The target is an S1 motif domain-containing protein from Paramecium.

Target sequence: MFYHIKGLKTKLSIEPNYLDQLKDQKFILEQIVQKLEGKYFDDVGYIIYIAKCMNYNKNLDEQIDALIEEDGTVRVVIKFEAIVFKIQEKEIVDVEVSKCEAQAVFAKLGPIDFIIPRDKLPANFTYSNESYKEEDEEVIKQGTKLRVQVQKTNYKQGKLRAFAHLTGDNLDNICGILSDDLKL

Starting minibinder: MTLEEAVEKALELLEKKGSRIKPGDQEIAELLIPLVKERYRELGPKIEKRAVQIIQFLIKIFAQQ

A model of the two together, with the target as the first chain:
């Protein structure tokens, strides 16, 4: 779920009256934090924390790569490292059910919406009254915790969605319905 | 919530959930919390709200694991 990614790059556009601040590591870090943290970027994930930037490591003796644009703004390329939150295919994760429908179970892990299709639930489960039941015993409802395997992810309209499996090849001992075993 | 209250809650959840969290995710979380505190100290109070938001994000993820 959490990854340390190195070798990331971003471009800052800075007004000319801020040119003298390009050597200030604090200013540069503030700019890229405001731009990038808490946002999703394709092939990167959710940027949680910018760990290092080239201008942040006190190695600013070298000239920062900067280009003056036609409108007089200055474009600077900043190299950085980040800690990101993302999910990957085949990853095993715990999710909380938000609703049940006849075609699927919907769940969440942080900002990520999960869909577990009906055909990836046990075949003996039946849907009725906003829940899934095994032999008339309610087994999946809103608030139920599931351990699932990520099948694929899709980013659209500012939302990350994942399709996951509760059952399938080699999942029977790994995935399942989680009991509330954290009651102390 | 203050940064220190958020950090305390995150560390408590991490300890309580530690056996359920993947070792790699636990290691990164253990590193990230002091890094967030250092950023607050380094950049000063104007980023405190963002530091709290980062810790609250971690609390949400750990609570779901």
């Amino acid at each position: 779920m959490f990854y340390h990614i190195k070798g990331l790059k971003t471009k800052l556009s800075i007004e000319p009256n801020y040119l003298d601040q390009l050597k200030d590591q604090k200013f540069i870090l503030e700019q890229i934090v405001q731009k990038l943290e808490g946002k999703y970027f394709d092939d990167v994930g959710y940027i949680i924390y910018i760990a290092k930037c080239m201008n942040y490591n006190k190695n600013l003796d070298e000239q920062i790569d900067a280009l003056i644009e036609e409108d007089g703004t200055v474009r600077v390329v900043i190299k950085f490292e980040a800690i990101v939150f993302k999910i990957q295919e085949k990853e095993i994760v715990d999710v909380e059910v938000s609703k049940c429908e006849a075609q699927a179970v919907f769940a969440k892990l942080g900002p990520i919406d999960f869909i577990i299709p009906r055909d990836k639930l046990p075949a003996n489960f039946t849907y009725s009254n906003e829940s899934y039941k095994e032999e008339d015993e309610e087994v999946i409802k809103q608030g139920t915790k599931l351990r699932v395997q990520v099948q694929k992810t899709n980013y659209k309209q500012g939302k990350l969605r994942a399709f996951a499996h509760l059952t399938g090849d080699n999942l029977d001992n790994i995935c399942g319905i989680l009991s509330d075993d954290l009651k102390l | 919530m203050t940064l220190e209250e958020a950090v305390e809650k995150a560390l408590e959840l991490l300890e309580k959930k530690g056996s359920r969290i993947k070792p790699g995710d636990q290691e990164i979380a253990e590193l990230l919390i002091p890094l967030v505190k250092e950023r607050y100290r380094e950049l000063g109070p104007k980023i405190e709200k963002r530091a709290v938001q980062i810790i609250q994000f971690l609390i949400k993820i750990f609570a779901q694991q």

All structures and binding effects here come from computation, not from experiment.

## Mutant 1

Ile28Gly leaves predicted affinity about level with the starting design, which remains the reference. The binder's helix 2 isoleucine rests against target Phe2 and Ile83, whereas glycine has no lasting contact. The binder shifts, and its Val7 and Leu11 reach the target, which may offset the loss.

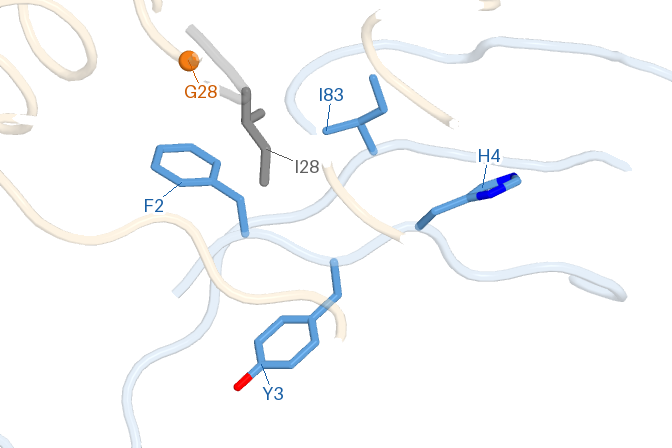
Ile28Gly, with the old side chain gray, the new residue orange, and target Phe2, Tyr3, His4 and Ile83 blue. Here and below, any dashes link polar atoms that lie close in one sampled model; the discussion ignores those that don't recur across predictions.

## Mutant 2

Lys60Tyr is expected to reduce affinity. The helix 3 lysine lies against target Gly110, a contact tyrosine does not keep. The binder moves, and its Asp25 loses a hydrogen bond to the backbone of target Met1. A flexible chain may fit this loop better than a bulky ring.

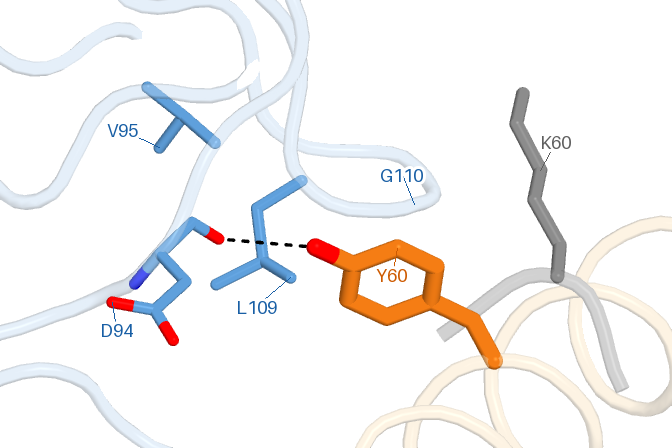
Lys60Tyr beside target Asp94, Val95, Leu109 and Gly110.

## Mutant 3

With Lys17Phe/Phe57Tyr, predicted affinity is much lower, and no reliable complex emerges. In the reference, helix 1 Lys17 touches target Leu182, while helix 3 Phe57 sits among target Ile48, Phe85 and Pro111. A hydroxyl could be costly in that nonpolar patch, but neither replacement is tested alone.

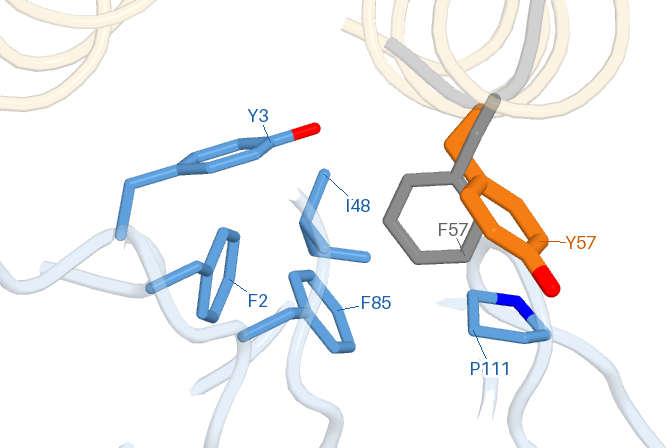
Phe57Tyr with target Phe2, Ile48, Phe85 and Pro111.

## Mutant 4

Leu32Asp/Lys46Pro is expected to reduce affinity sharply, and the binder's placement becomes uncertain. Its helix 2 Leu32 covers target Tyr49 and Ile83, while loop residue Lys46 has no stable contact. Burying a carboxylate, constraining the loop with proline, or both could be responsible.

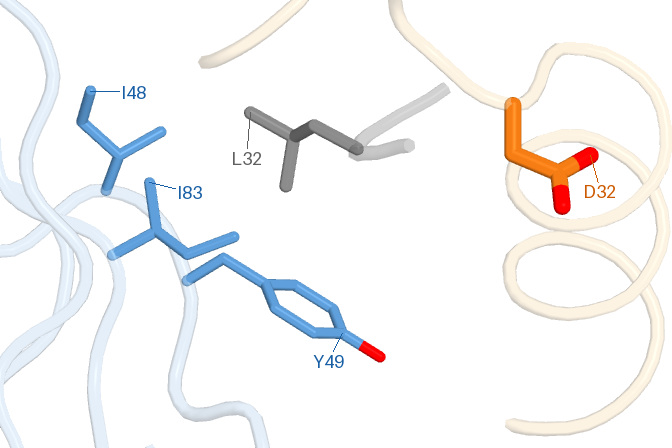
Leu32Asp overlaid on the reference pose, with target Ile48, Tyr49 and Ile83.

## Mutant 5

Predicted affinity is far lower for Arg39Ala/Gln65Glu, which has no dependable binding mode. Helix 2 Arg39 forms a salt bridge with target Glu37, leans on Tyr49 and hydrogen-bonds to the Ile50 backbone. The binder's terminal Gln65 touches target Met1 and bonds to the Asp94 backbone. Losing the arginine network and bringing an acid near Asp94 may both hurt.

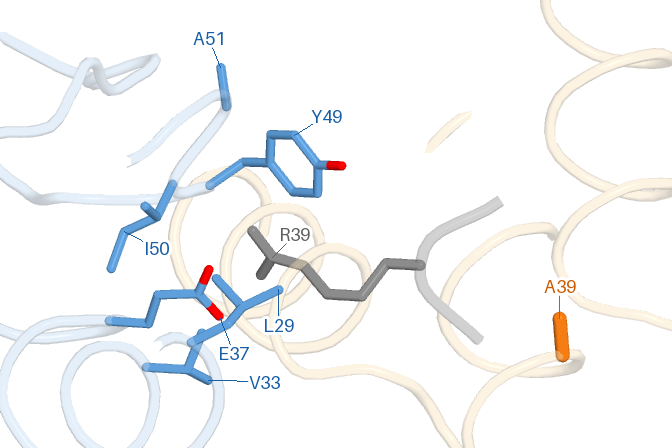
Arg39Ala overlaid on the reference pose, with target Glu37, Tyr49 and Ile50.

## Mutant 6

Ile54Val makes little difference to predicted affinity and is not kept. Both side chains reach from helix 3 to target Ile48, so the smaller hydrophobic group appears sufficient.

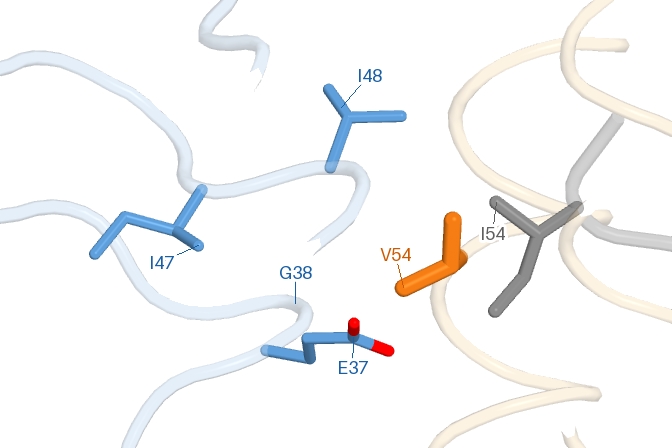
Ile54Val near target Glu37, Gly38, Ile47 and Ile48, with the old binder superposed on the new pose.

## Mutant 7

Lys9Arg/Glu42Gln is expected to enhance affinity and becomes the reference. Helix 1 position 9 has no persistent contact before or after, and helix 2 position 42 gives up a marginal one with target Lys26. The binder shifts, bringing its Leu11 onto target His4 and Ile83 and its Leu14 onto target Phe2, while its Asp25 loses bonds to the target backbone. The replaced residues' own contacts do not explain the gain.

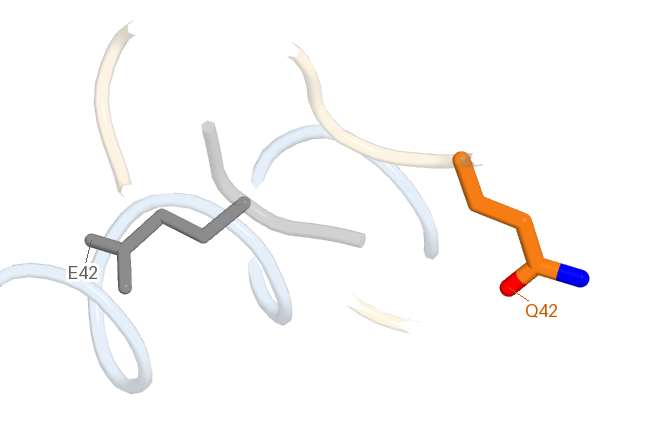
Glu42Gln, with the old binder superposed on the new pose and no target residue near enough to draw.

## Mutant 8

For Lys46Asn/Ile61Arg, predicted affinity is much lower, with no trustworthy placement. In the reference, loop residue Lys46 touches target Gln34, and helix 3 Ile61 nestles among target Phe2, Phe85 and Leu109. A charge in that hydrophobic cluster is a plausible cause, though the loop replacement may contribute.

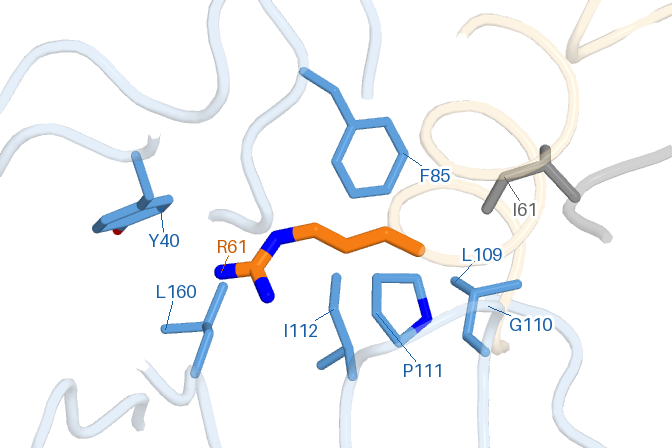
Ile61Arg overlaid on the reference pose, with target Phe85, Leu109, Gly110 and Pro111.

## Mutant 9

Leu11Lys/Ile47Val lowers predicted affinity. Helix 1 position 11 trades packing against target His4, Ala51 and Ile83 for contact with Ile5 and a salt bridge to Glu81, close to the like-charged Lys52. In the binder's loop, Val47 keeps target Val33 but misses Gln34. The new salt bridge apparently fails to repay these costs.

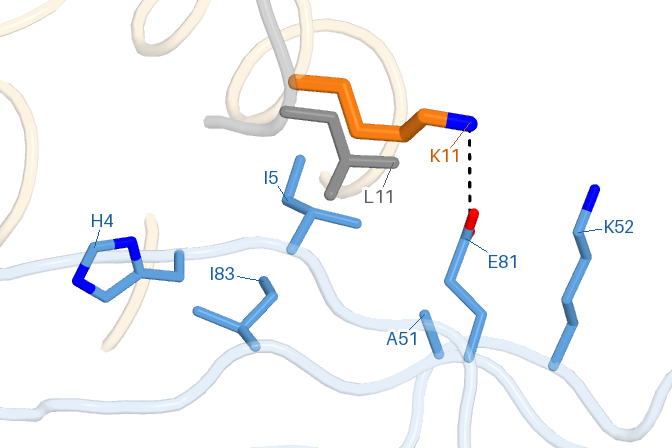
Leu11Lys among target His4, Ile5, Ala51, Lys52, Glu81 and Ile83.

## Mutant 10

Glu8Gln/Ala63Gly leaves predicted affinity essentially unchanged, and the reference stands. Helix 1 Glu8 and helix 3 Ala63 only graze target Lys52 and Lys183, respectively. Neither new residue holds a contact, so little seems at stake.

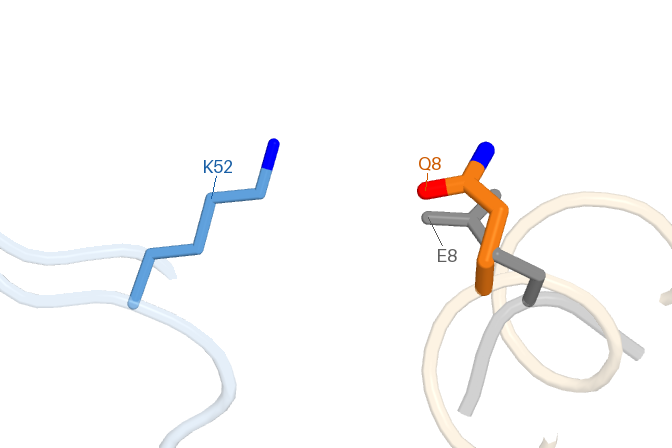
Glu8Gln near target Lys52.

## Mutant 11

Leu32Arg/Ile54Glu is expected to reduce affinity greatly, and the complex is no longer well defined. Binder Leu32 lies on target Phe2 and Ile83 in the reference, and binder Ile54 on target Glu37, Gly38 and Ile48. Both replacements put charge against nonpolar surface, and target Glu37 may also repel the glutamate. Their effects cannot be separated.

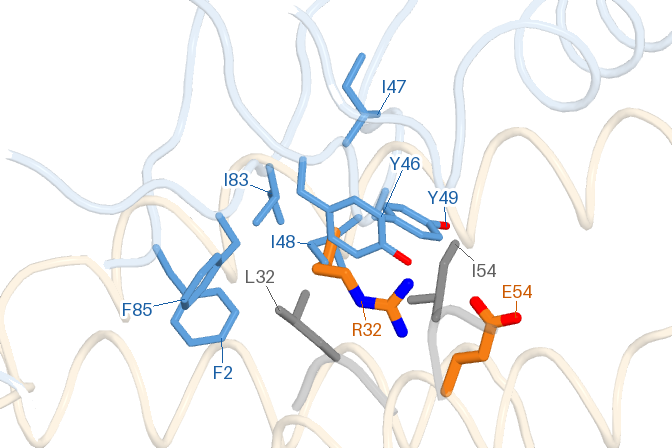
Leu32Arg/Ile54Glu overlaid on the reference pose, with target Phe2, Ile48, Tyr49 and Ile83.

## Mutant 12

Predicted affinity is higher with Leu35Met/Ala63Ser, and both replacements join the reference. Methionine in helix 2 retains leucine's contact with target Tyr49, while serine loses a faint one with target Lys183. Binder Tyr40 gains a hydrogen bond to target Glu37, which binder Arg50 now also touches. Flexible methionine may settle better against the ring, but its contribution is not isolated.

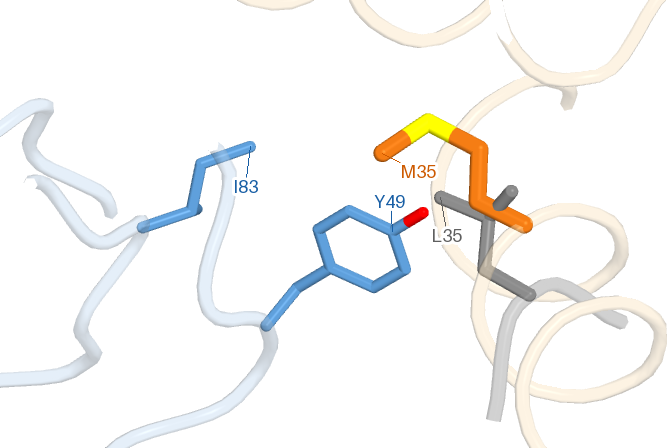
Leu35Met beside target Tyr49 and Ile83.

## Mutant 13

Gln42Glu/Gln64Ile gives lower predicted affinity. The restored glutamate makes a backbone hydrogen bond with target Lys26, and helix 3 Ile64 keeps target Leu109 while adding Val95. These local gains do not explain the decline. It may reflect a shift that costs binder Val7 and Leu11 their contacts with target Tyr49, His4 and Ala51.

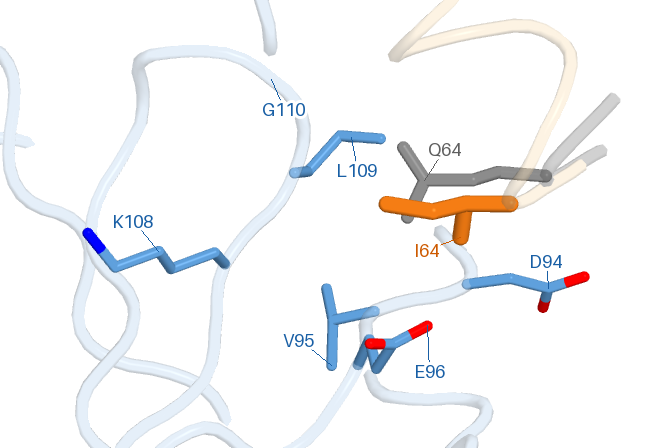
Gln64Ile with target Val95, Lys108, Leu109 and Gly110.

## Mutant 14

Arg50Met is expected to reduce affinity substantially. The helix 3 arginine hydrogen-bonds to the backbones of target Gln34 and Glu37 and lies along Glu37 and Gly38. Methionine cannot donate those bonds and instead meets target Tyr46 as the binder moves. This single replacement suggests that arginine's polar head helps anchor the complex.

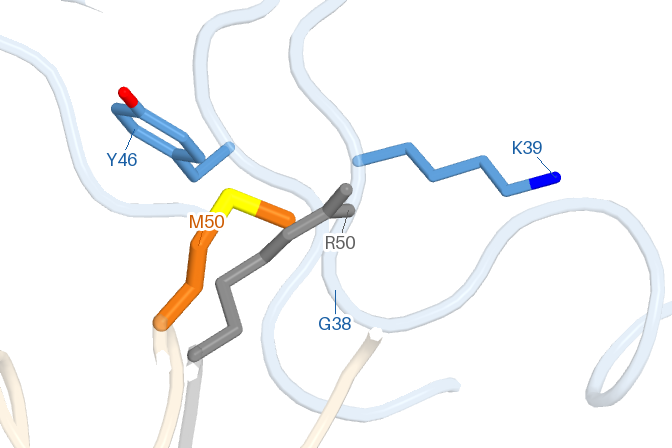
Arg50Met near target Gly38, Lys39 and Tyr46, with the old binder superposed on the new pose.

## Mutant 15

With Leu14Arg/Ile61Gly, predicted affinity is far lower. Helix 1 Leu14 contacts target Phe2, His4 and Ile83, and helix 3 Ile61 contacts target Phe2, Phe85 and Leu109. Neither new residue stays engaged in the shifted complex. Lost hydrophobic packing around target Phe2 is a likely cause, though each replacement's share is unknown.

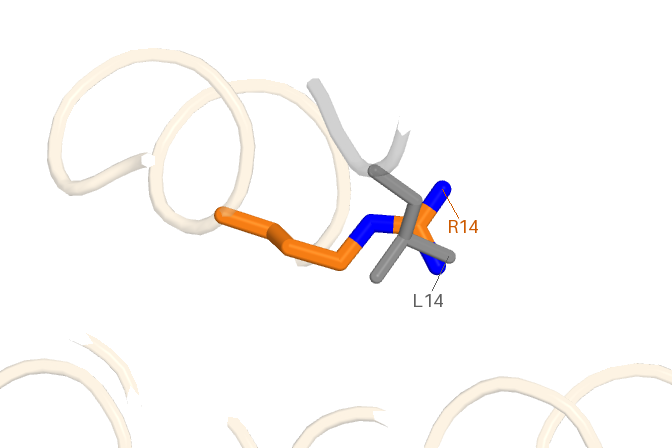
Leu14Arg, with the old binder superposed on the new pose and no target residue within drawing range.

## Mutant 16

Ile21Phe/Arg39Gln is roughly neutral for predicted affinity and is not carried forward. Loop position 21 loses glancing contacts with target Met1 and Phe2. Binder Gln39 keeps the packing and hydrogen bond with target Tyr49 but drops the links to Glu37 and Ile50. The binder shifts and its Lys22 pairs with target Glu91, possibly compensating.

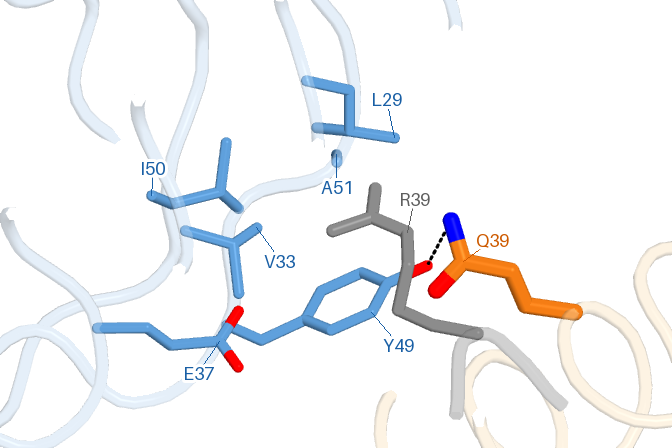
Arg39Gln beside target Glu37, Tyr49 and Ile50.

## Mutant 17

Val36Asn/Arg39Val brings a large drop in predicted affinity, with no credible bound arrangement. Helix 2 Val36 only brushes target Ile48 and Tyr49 in the reference. Valine at binder position 39, like alanine, lacks the reach and hydrogen bonding that arginine and glutamine share. That could explain the drop, although asparagine may also weaken the helix.

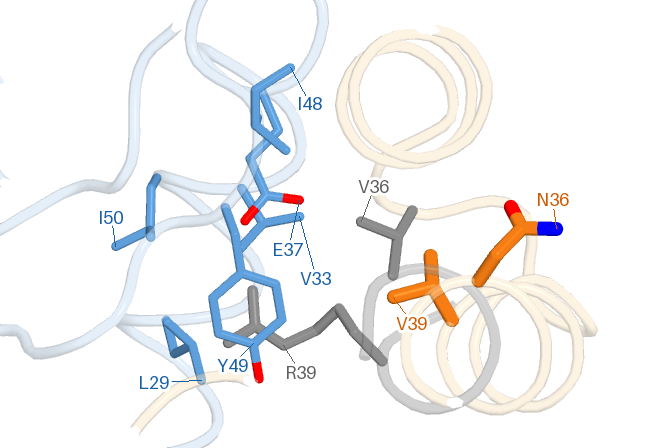
Val36Asn/Arg39Val overlaid on the reference pose, with target Glu37, Ile48, Tyr49 and Ile50.

## Mutant 18

Leu31Glu is expected to enhance affinity greatly and becomes the reference. The helix 2 leucine has no regular partner, whereas glutamate hydrogen-bonds to target His4. The binder shifts: its Val7 and Leu11 lose contacts, its Lys22 pairs with target Glu91, and its Asp25 bonds to the backbone of target Met1. A carboxylate suits histidine's donor group and may stabilize this arrangement.

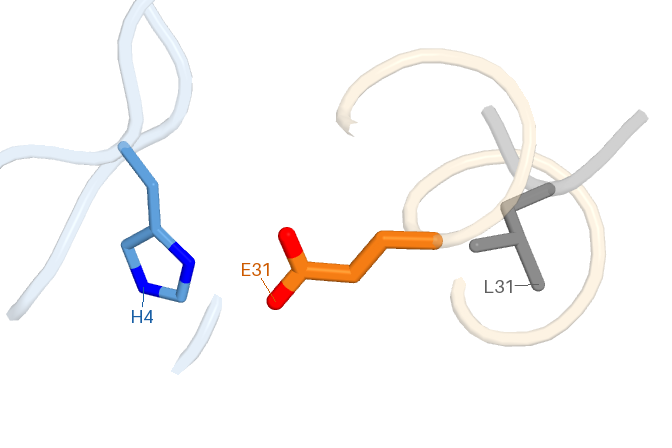
Leu31Glu beside target His4.

## What the predictions favor

The best design carries Lys9Arg/Leu31Glu/Leu35Met/Glu42Gln/Ala63Ser. Its interface is confidently modelled, and its predicted affinity is much higher than the starting design's.

Final minibinder: MTLEEAVERALELLEKKGSRIKPGDQEIAEELIPMVKERYRQLGPKIEKRAVQIIQFLIKIFSQQ

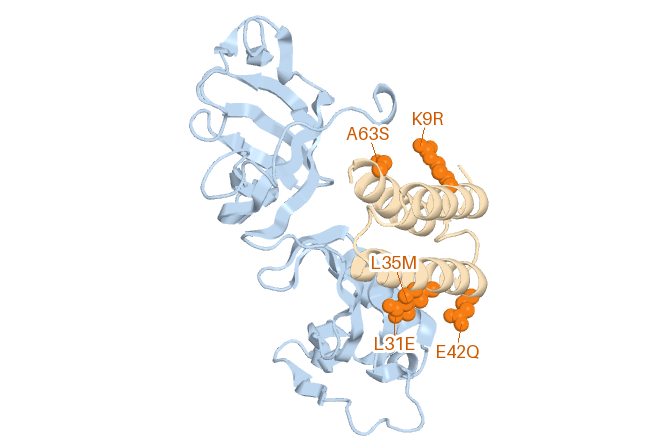
The final complex, with the target pale blue, the binder pale orange and the replaced side chains as orange spheres.

The predictions favor a hydrophobic center. Binder Phe57 and Ile61 cover the target patch around Phe2 and Phe85, while binder Leu32 and Met35 lie against target Tyr49. Smaller residues are tolerated at binder positions 28 and 54.

Around that center, they favor polar anchors: glutamate at binder position 31 for target His4, arginine at 50 for target Glu37 and nearby backbone, and a long hydrogen-bonding side chain at 39 beside target Tyr49. Positions 31 and 50 have the clearest support, coming from single replacements. Binder Asp25, Gln64 and Gln65 add bonds to the target backbone, and binder Lys17, Lys22 and Lys46 pair with target Asp181, Glu91 and Glu30, respectively.

The predictions disfavor methionine at binder position 50 and tyrosine at 60. Paired replacements also argue, less conclusively, against charge at 11, 14, 32, 54 or 61, glycine at 61, tyrosine at 57, and short nonpolar side chains at 39.